Minibinder variants against 7,8-dihydroneopterin aldolase

The target is 7,8-dihydroneopterin aldolase from Pseudomonadota.

Target sequence: MDIVYVHGLVLEARIGIYEWEKRIQQKIRIDLEMAWDNRIPAASDSIQDTLNYKTAAKRVTQLVKDSHYELVERLAETIASTLMQELRTPWVRVTVGKPGAVRGSSEVGVQIERGNREWQAST

Starting binder: RHFRRFERRPDGRLAYSEDVRTSDGREYRITIVAPRSGSPITEEDLRRAADRARRRVAALPDGEDPEEVMAQTAEEHGVELVLEYLAAPR

Co-folded model of the target and the binder:
Amino acid sequence: MDIVYVHGLVLEARIGIYEWEKRIQQKIRIDLEMAWDNRIPAASDSIQDTLNYKTAAKRVTQLVKDSHYELVERLAETIASTLMQELRTPWVRVTVGKPGAVRGSSEVGVQIERGNREWQAST
Amino acid sequence: RHFRRFERRPDGRLAYSEDVRTSDGREYRITIVAPRSGSPITEEDLRRAADRARRRVAALPDGEDPEEVMAQTAEEHGVELVLEYLAAPR
């Protein structure tokens, strides 16, 4: 199945198990990839048939802003389940990264996939 | 001292950003943000908190993590802090 995406979403998050992590925010980088049959909007030329990546980005921003997460894995899981439920996408890939957090590395983070990206059989 | 920026955040709060460096060369961008409630915070107050954090971070022994002293400094000055890790040097 085709992909609709948001790459490089930079947000401020309270995340981690240490006491200082509860008191300060950290900049994180998020990628969202969501399955969508883009043949439908390509045929209609109608924005109403698209997966709305602006809605996805706004909802993820709200999730991060409204909560503290001890683990990046929990944040990633919450994002994935919310997008699948609210945008009705059958598959997501969520990346949560911390650019520069490890010396010598440009970014560290987690990437999860949930759901099924295969095309449904026509007919 | 290379990067410094005052800004007004979308929620209307004053903020001041500055880059800080540990003794072993790790770089961070800190943004000091006026609190959502409490006493008014001026640009000078934000700058003082950032300066204090920068000095404390620079004074840490090699290998010590700076995040605790950053958080402590923000609490002592009654401000919020946003931490960004800068890209590792080549």

All structures and effects on binding described here are predicted by computer, and none is measured in a laboratory.

1. We begin with two binder substitutions, Asp65Asn and Leu83Tyr. Loop residue Asp65 has no lasting target contact, while Leu83, in strand 4, rests on target Ile24 and forms backbone hydrogen bonds with target Gln25 and Lys27. Predicted affinity rises, making this mutant the current lead. Tyr83 keeps those contacts and spreads onto target Gln25 and Gln26, and Asn65 grazes target Trp20. Either substitution could be responsible.

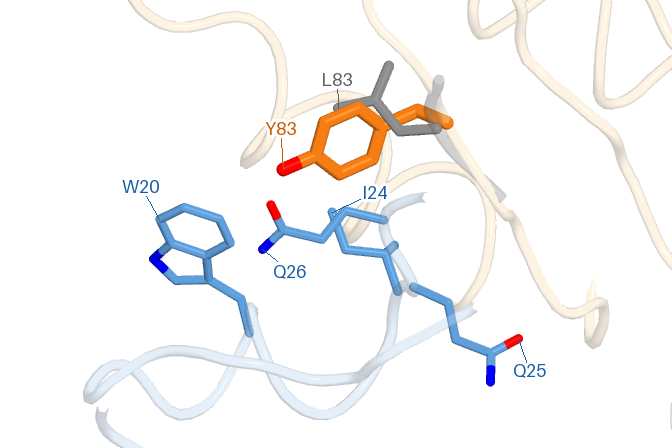
Binder Leu83Tyr, with the old side chain gray and the new one orange, beside target Trp20, Ile24, Gln25 and Gln26 in blue. Dashes in these pictures mark polar contacts in a single prediction; the text goes by what most predictions agree on, which may be fewer bonds.

2. Glu67Gly removes a helix 2 side chain that lies against target Trp20. The mutant outperforms in silico and becomes the current lead. Gly67 only brushes the target, but binder Asn65, Met70 and Ala71 now settle against target Trp20, Ile24 and Arg23, respectively. Removing bulk may let the helix sit closer.

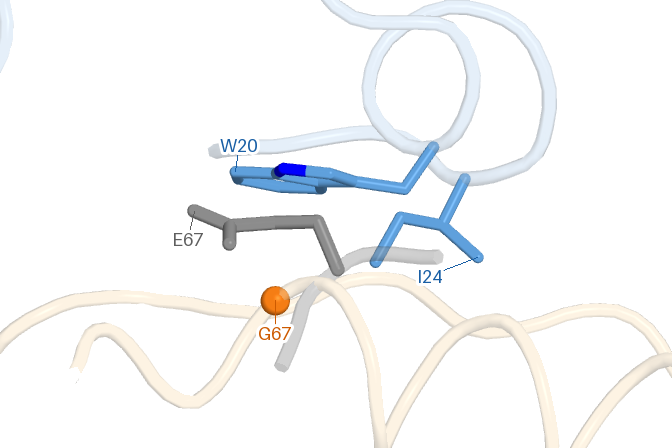
Binder Glu67Gly with target Trp20 and Ile24.

3. Next come Arg9Leu, Gly63Ser and Asn65Asp. Arg9, in strand 1, forms a salt bridge with target Glu12; loop residues Gly63 and Asn65 respectively skim target Arg103 and lean on target Trp20. The predicted loss is large, and we keep the current lead. No reliable binding arrangement emerges. Losing the charge pair is a plausible cause, though it is not tested alone.

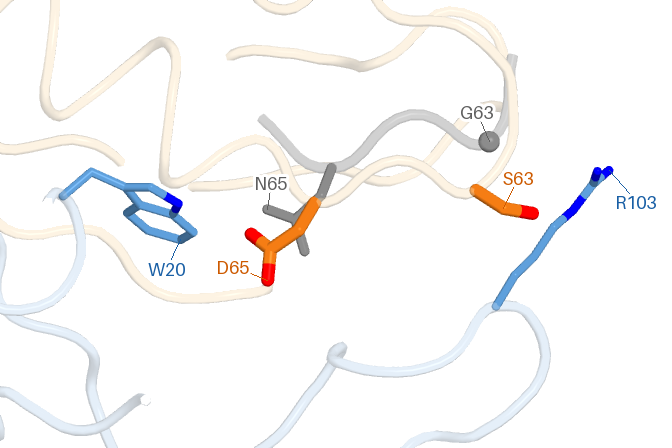
Binder Asn65Asp and Gly63Ser with target Trp20 and Arg103.

4. This mutant pairs Ala71Leu with Glu84Phe. Ala71, in helix 2, nestles among target Trp20, Arg23 and Ile24, and Glu84, in strand 4, makes a salt bridge with target Lys27. Predicted affinity falls sharply, so both are dropped. The binder cannot be placed with confidence. Leucine may crowd a tight site, and phenylalanine cannot complement lysine's charge.

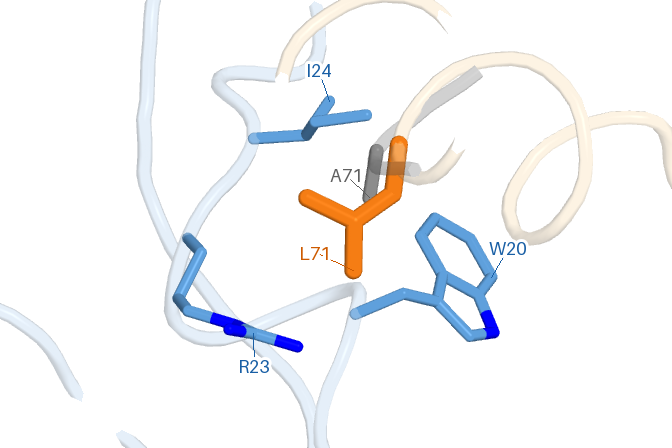
Binder Ala71Leu with target Trp20, Arg23 and Ile24.

5. Glu84Asp shortens the acid that pairs with target Lys27. The mutant underperforms in silico and is set aside. Asp84 still touches the lysine, but the salt bridge disappears, along with some helix 2 packing. Reach appears to matter here as well as charge.

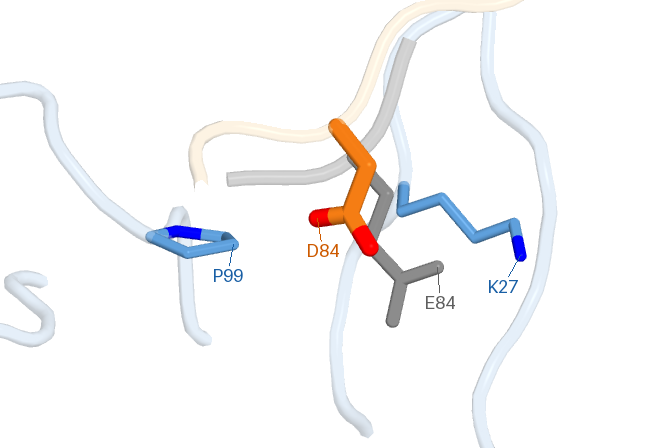
Binder Glu84Asp with target Lys27 and Pro99.

6. Tyr85Arg replaces a strand 4 ring lying on target Pro99 and Gly100. Predicted affinity is essentially unchanged, and tyrosine stays. Arg85 contacts target Pro99 and Ser106 and hydrogen-bonds to the target backbone at Gly100, Val102 and Ser105. However, binder Asp24 loses its salt bridge to target Arg103 and helix 2 loses some packing, so the changes may cancel.

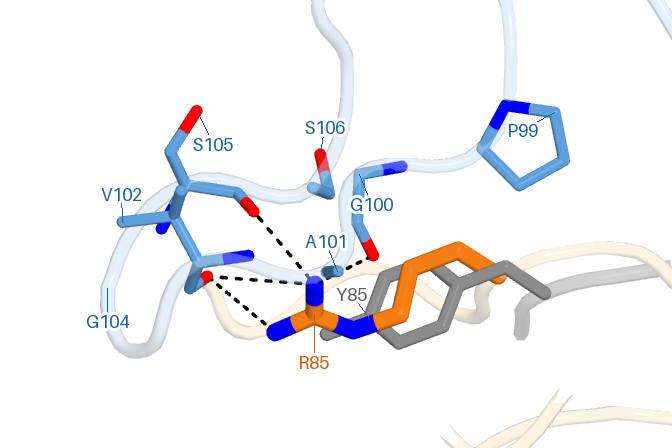
Binder Tyr85Arg with target residues including Pro99, Gly100, Val102, Ser105 and Ser106.

7. Now consider Gly63Gln with Leu81Ile. Gly63 scarcely reaches target Arg103; Leu81, in strand 4, sits against target Ile24 and pairs its backbone with target Gln25. The result is a predicted loss, and neither is kept. Gln63 meets target Arg103 and Ile81 retains leucine's contacts, but binder Ala71 and Tyr83 slip off target Arg23 and Trp20, respectively. Isoleucine's branching near the backbone might shift the fit, though glutamine could also contribute.

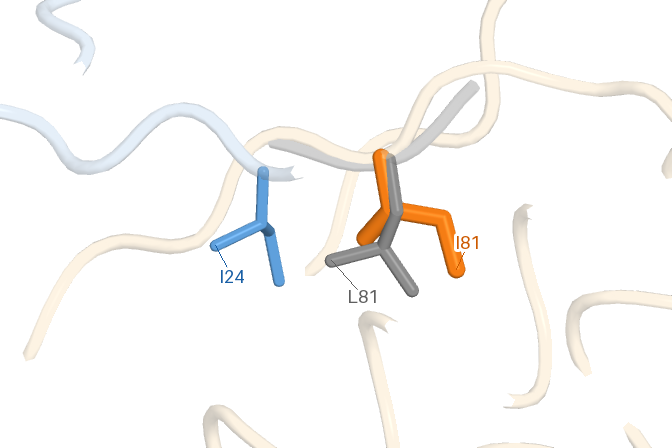
Binder Leu81Ile with target Ile24.

8. Val82Met alters a strand 4 residue that touches target Glu12, Gln25 and Lys27. Predicted affinity falls steeply, so valine remains. The modelled complex is too uncertain to show new contacts. A compact, strand-favoring valine probably suits this spot better than a long, flexible methionine.

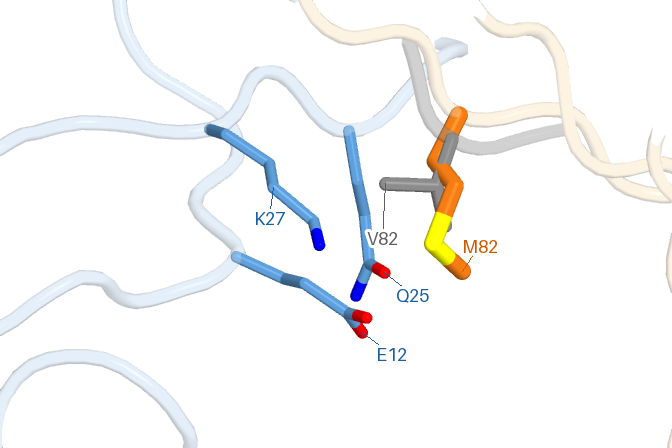
Binder Val82Met with target Glu12, Gln25 and Lys27.

9. Ser37Glu and Asn65Asp each add an acid to a loop. Ser37 has no regular target partner, whereas Asn65 rests on target Trp20. This mutant underperforms in silico, and the current lead stands. Glu37 finds no partner either, Asp65 hardly meets the tryptophan, and nearby packing is lost. A charge beside that aromatic ring may be the problem.

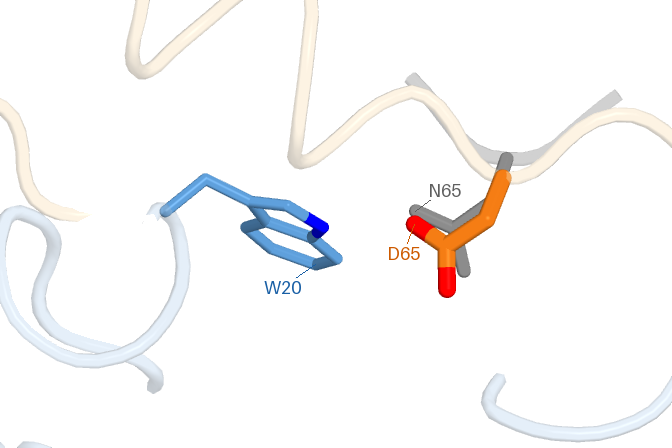
Binder Asn65Asp with target Trp20.

10. Here we combine Phe6Leu, Glu75Asp and Tyr83Leu. Phe6, in strand 1, has no persistent target contact, and Glu75, in helix 2, forms a salt bridge with target Arg23. Tyr83 touches target Trp20, Ile24, Gln25 and Gln26. There is a predicted gain, and all three pass into the current lead. Leu6 remains unengaged, Asp75 keeps the bridge, and Leu83 retains only the backbone pairing and the contact with target Ile24. These sparser contacts do not explain the improvement.

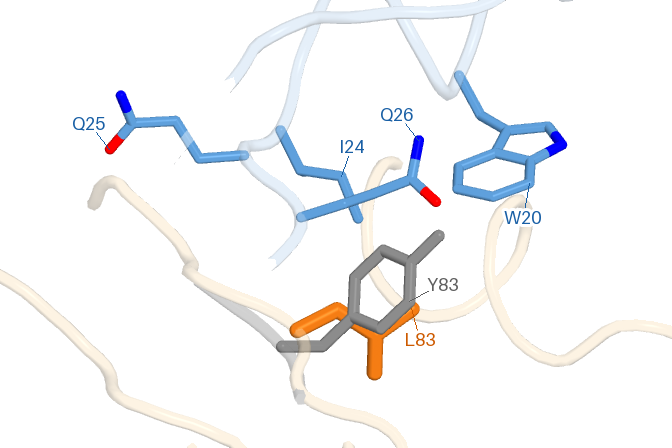
Binder Tyr83Leu with target Trp20, Ile24, Gln25 and Gln26.

11. Asp75Leu puts a hydrophobic side chain in place of the acid paired with target Arg23. Predicted affinity falls, and aspartate is retained. Leu75 makes no stable target contact, which points to the missing salt bridge as the likely cost.

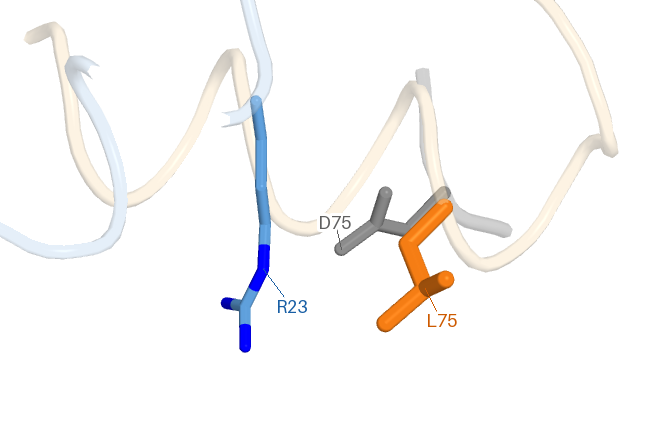
Binder Asp75Leu with target Arg23.

12. Leu81Tyr introduces a ring where leucine meets target Ile24 and hydrogen-bonds to the backbone of target Gln25. The mutant underperforms by a wide margin in silico and is discarded. Tyr81 makes the same contacts, so they offer no explanation. Its size or shape may fit less well.

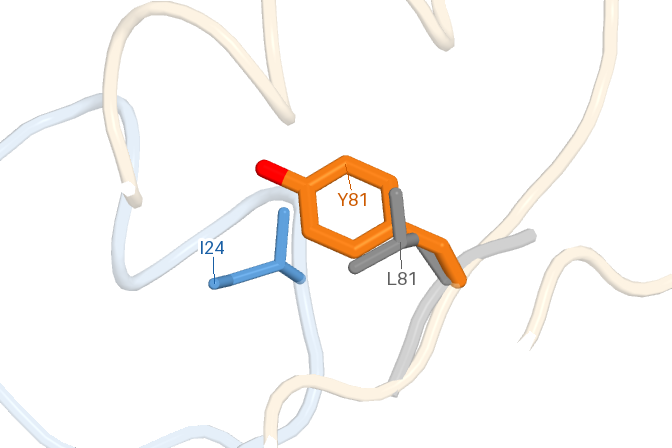
Binder Leu81Tyr with target Ile24.

13. Asp75Asn and Glu84Val neutralize the partners of target Arg23 and Lys27, respectively. A large predicted loss follows, leaving the current lead in place. Asn75 disengages, and Val84 touches the lysine without a salt bridge. Together with mutants 5 and 11, this suggests that both charge pairs contribute.

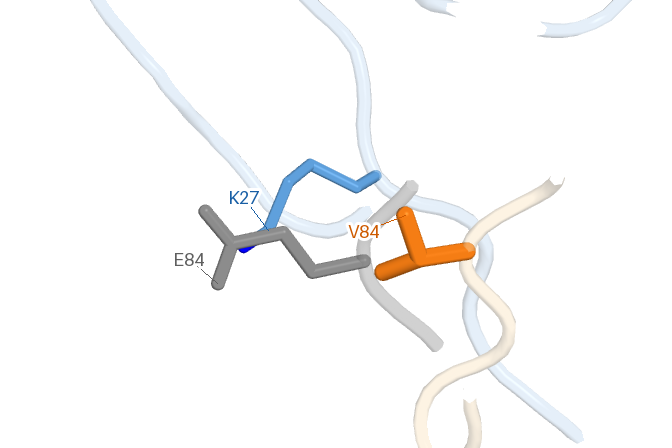
Binder Glu84Val with target Lys27.

14. Asn65Gln, Ala71Gln and Ala74Arg all lengthen side chains in or near helix 2. In the current lead, Asn65 grazes target Trp20, Ala71 fits against target Trp20 and Arg23, and Ala74 brushes target Ile24. Predicted affinity falls a long way, and none is carried forward. The binder's placement becomes uncertain. Crowding at position 71 would agree with mutant 4, although neither mutant isolates it.

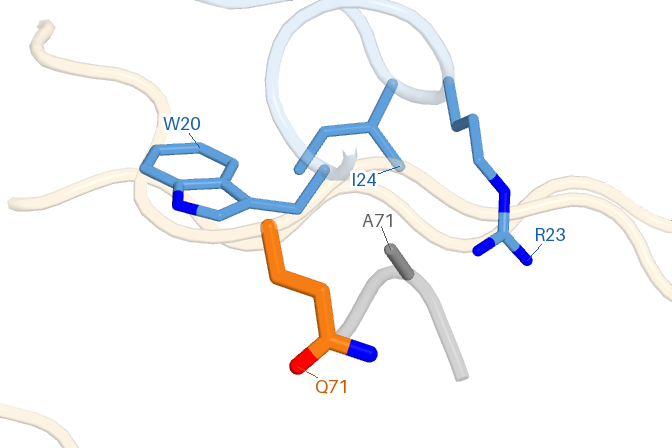
Binder Ala71Gln, overlaid on the earlier design's pose, with target Trp20, Arg23 and Ile24.

15. Gln72Asp changes a helix 2 residue with no consistent target contact. Predicted affinity rises, and the mutant takes over as the current lead. Asp72 forms a salt bridge with target Arg23, which binder Asp75 also engages. Being about a helical turn apart probably lets both acids share the arginine's broad, positively charged tip.

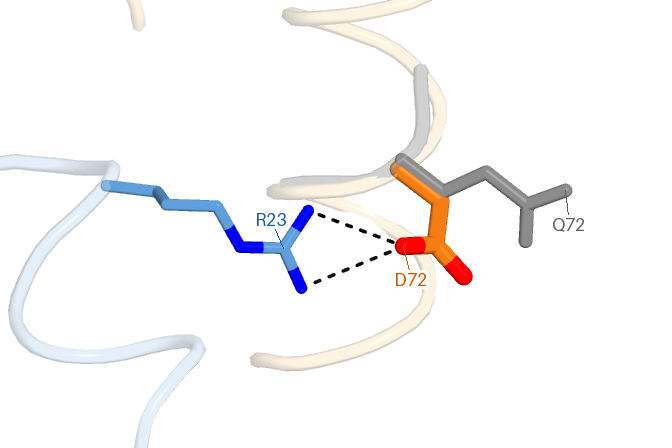
Binder Gln72Asp with target Arg23.

16. Asp62Pro replaces a loop residue in glancing contact with target Arg103. Predicted affinity stays about level, so the substitution is not adopted. Pro62 has no lasting target contact, and binder Asp24 loses its salt bridge to target Arg103. That bridge may contribute little.

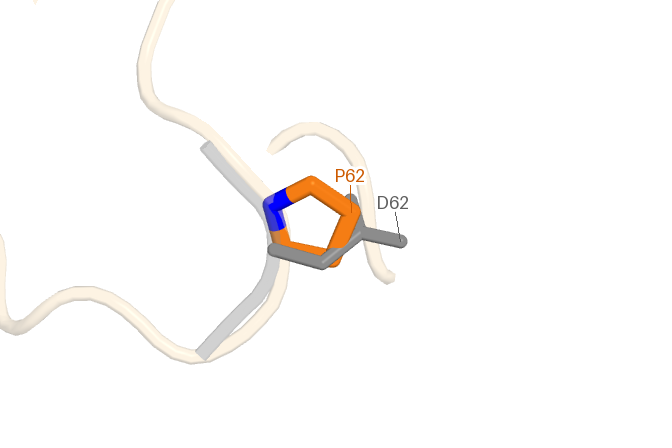
Binder Asp62Pro, with no target residue near enough to be drawn.

The best design overall is mutant 15, which far outperforms the start in silico. It carries Phe6Leu, Asp65Asn, Glu67Gly, Gln72Asp and Glu75Asp, and its interface is predicted with confidence.

Final binder: RHFRRLERRPDGRLAYSEDVRTSDGREYRITIVAPRSGSPITEEDLRRAADRARRRVAALPDGENPGEVMADTADEHGVELVLEYLAAPR

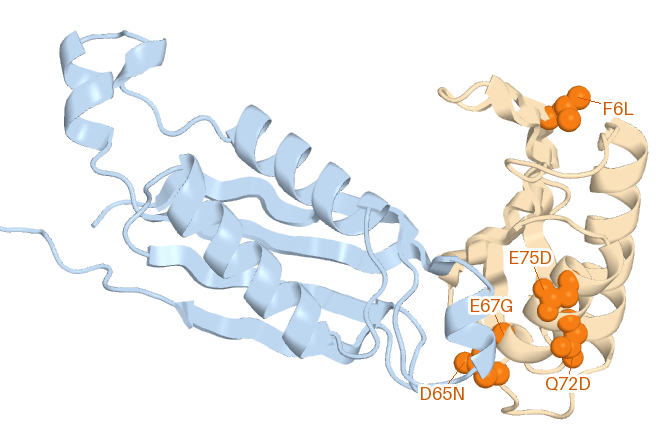
The final complex, with the target pale blue, the binder pale orange and side chains that differ from the start as orange spheres.

So what does this target want from a binder? The predictions favor a strand whose backbone, at binder positions 81 and 83, pairs with target Gln25 and Lys27. Along it they prefer Leu81 against target Ile24, a compact Val82, and Glu84, which is long enough to bridge to target Lys27. Position 83 appears to accept leucine or tyrosine, and position 85 tyrosine or arginine.

On binder helix 2, they favor the small Gly67 and Ala71 near target Trp20, with acids at 72 and 75 facing target Arg23. Binder Arg9 also seems worth keeping opposite target Glu12.

The predictions argue against tyrosine at binder position 81, methionine at 82, a shorter acid at 84, and removing the charge at 75. With less certainty, because these substitutions come only in combinations, they also disfavor bulk at 71, aspartate at 65, isoleucine at 81 and uncharged residues at 84.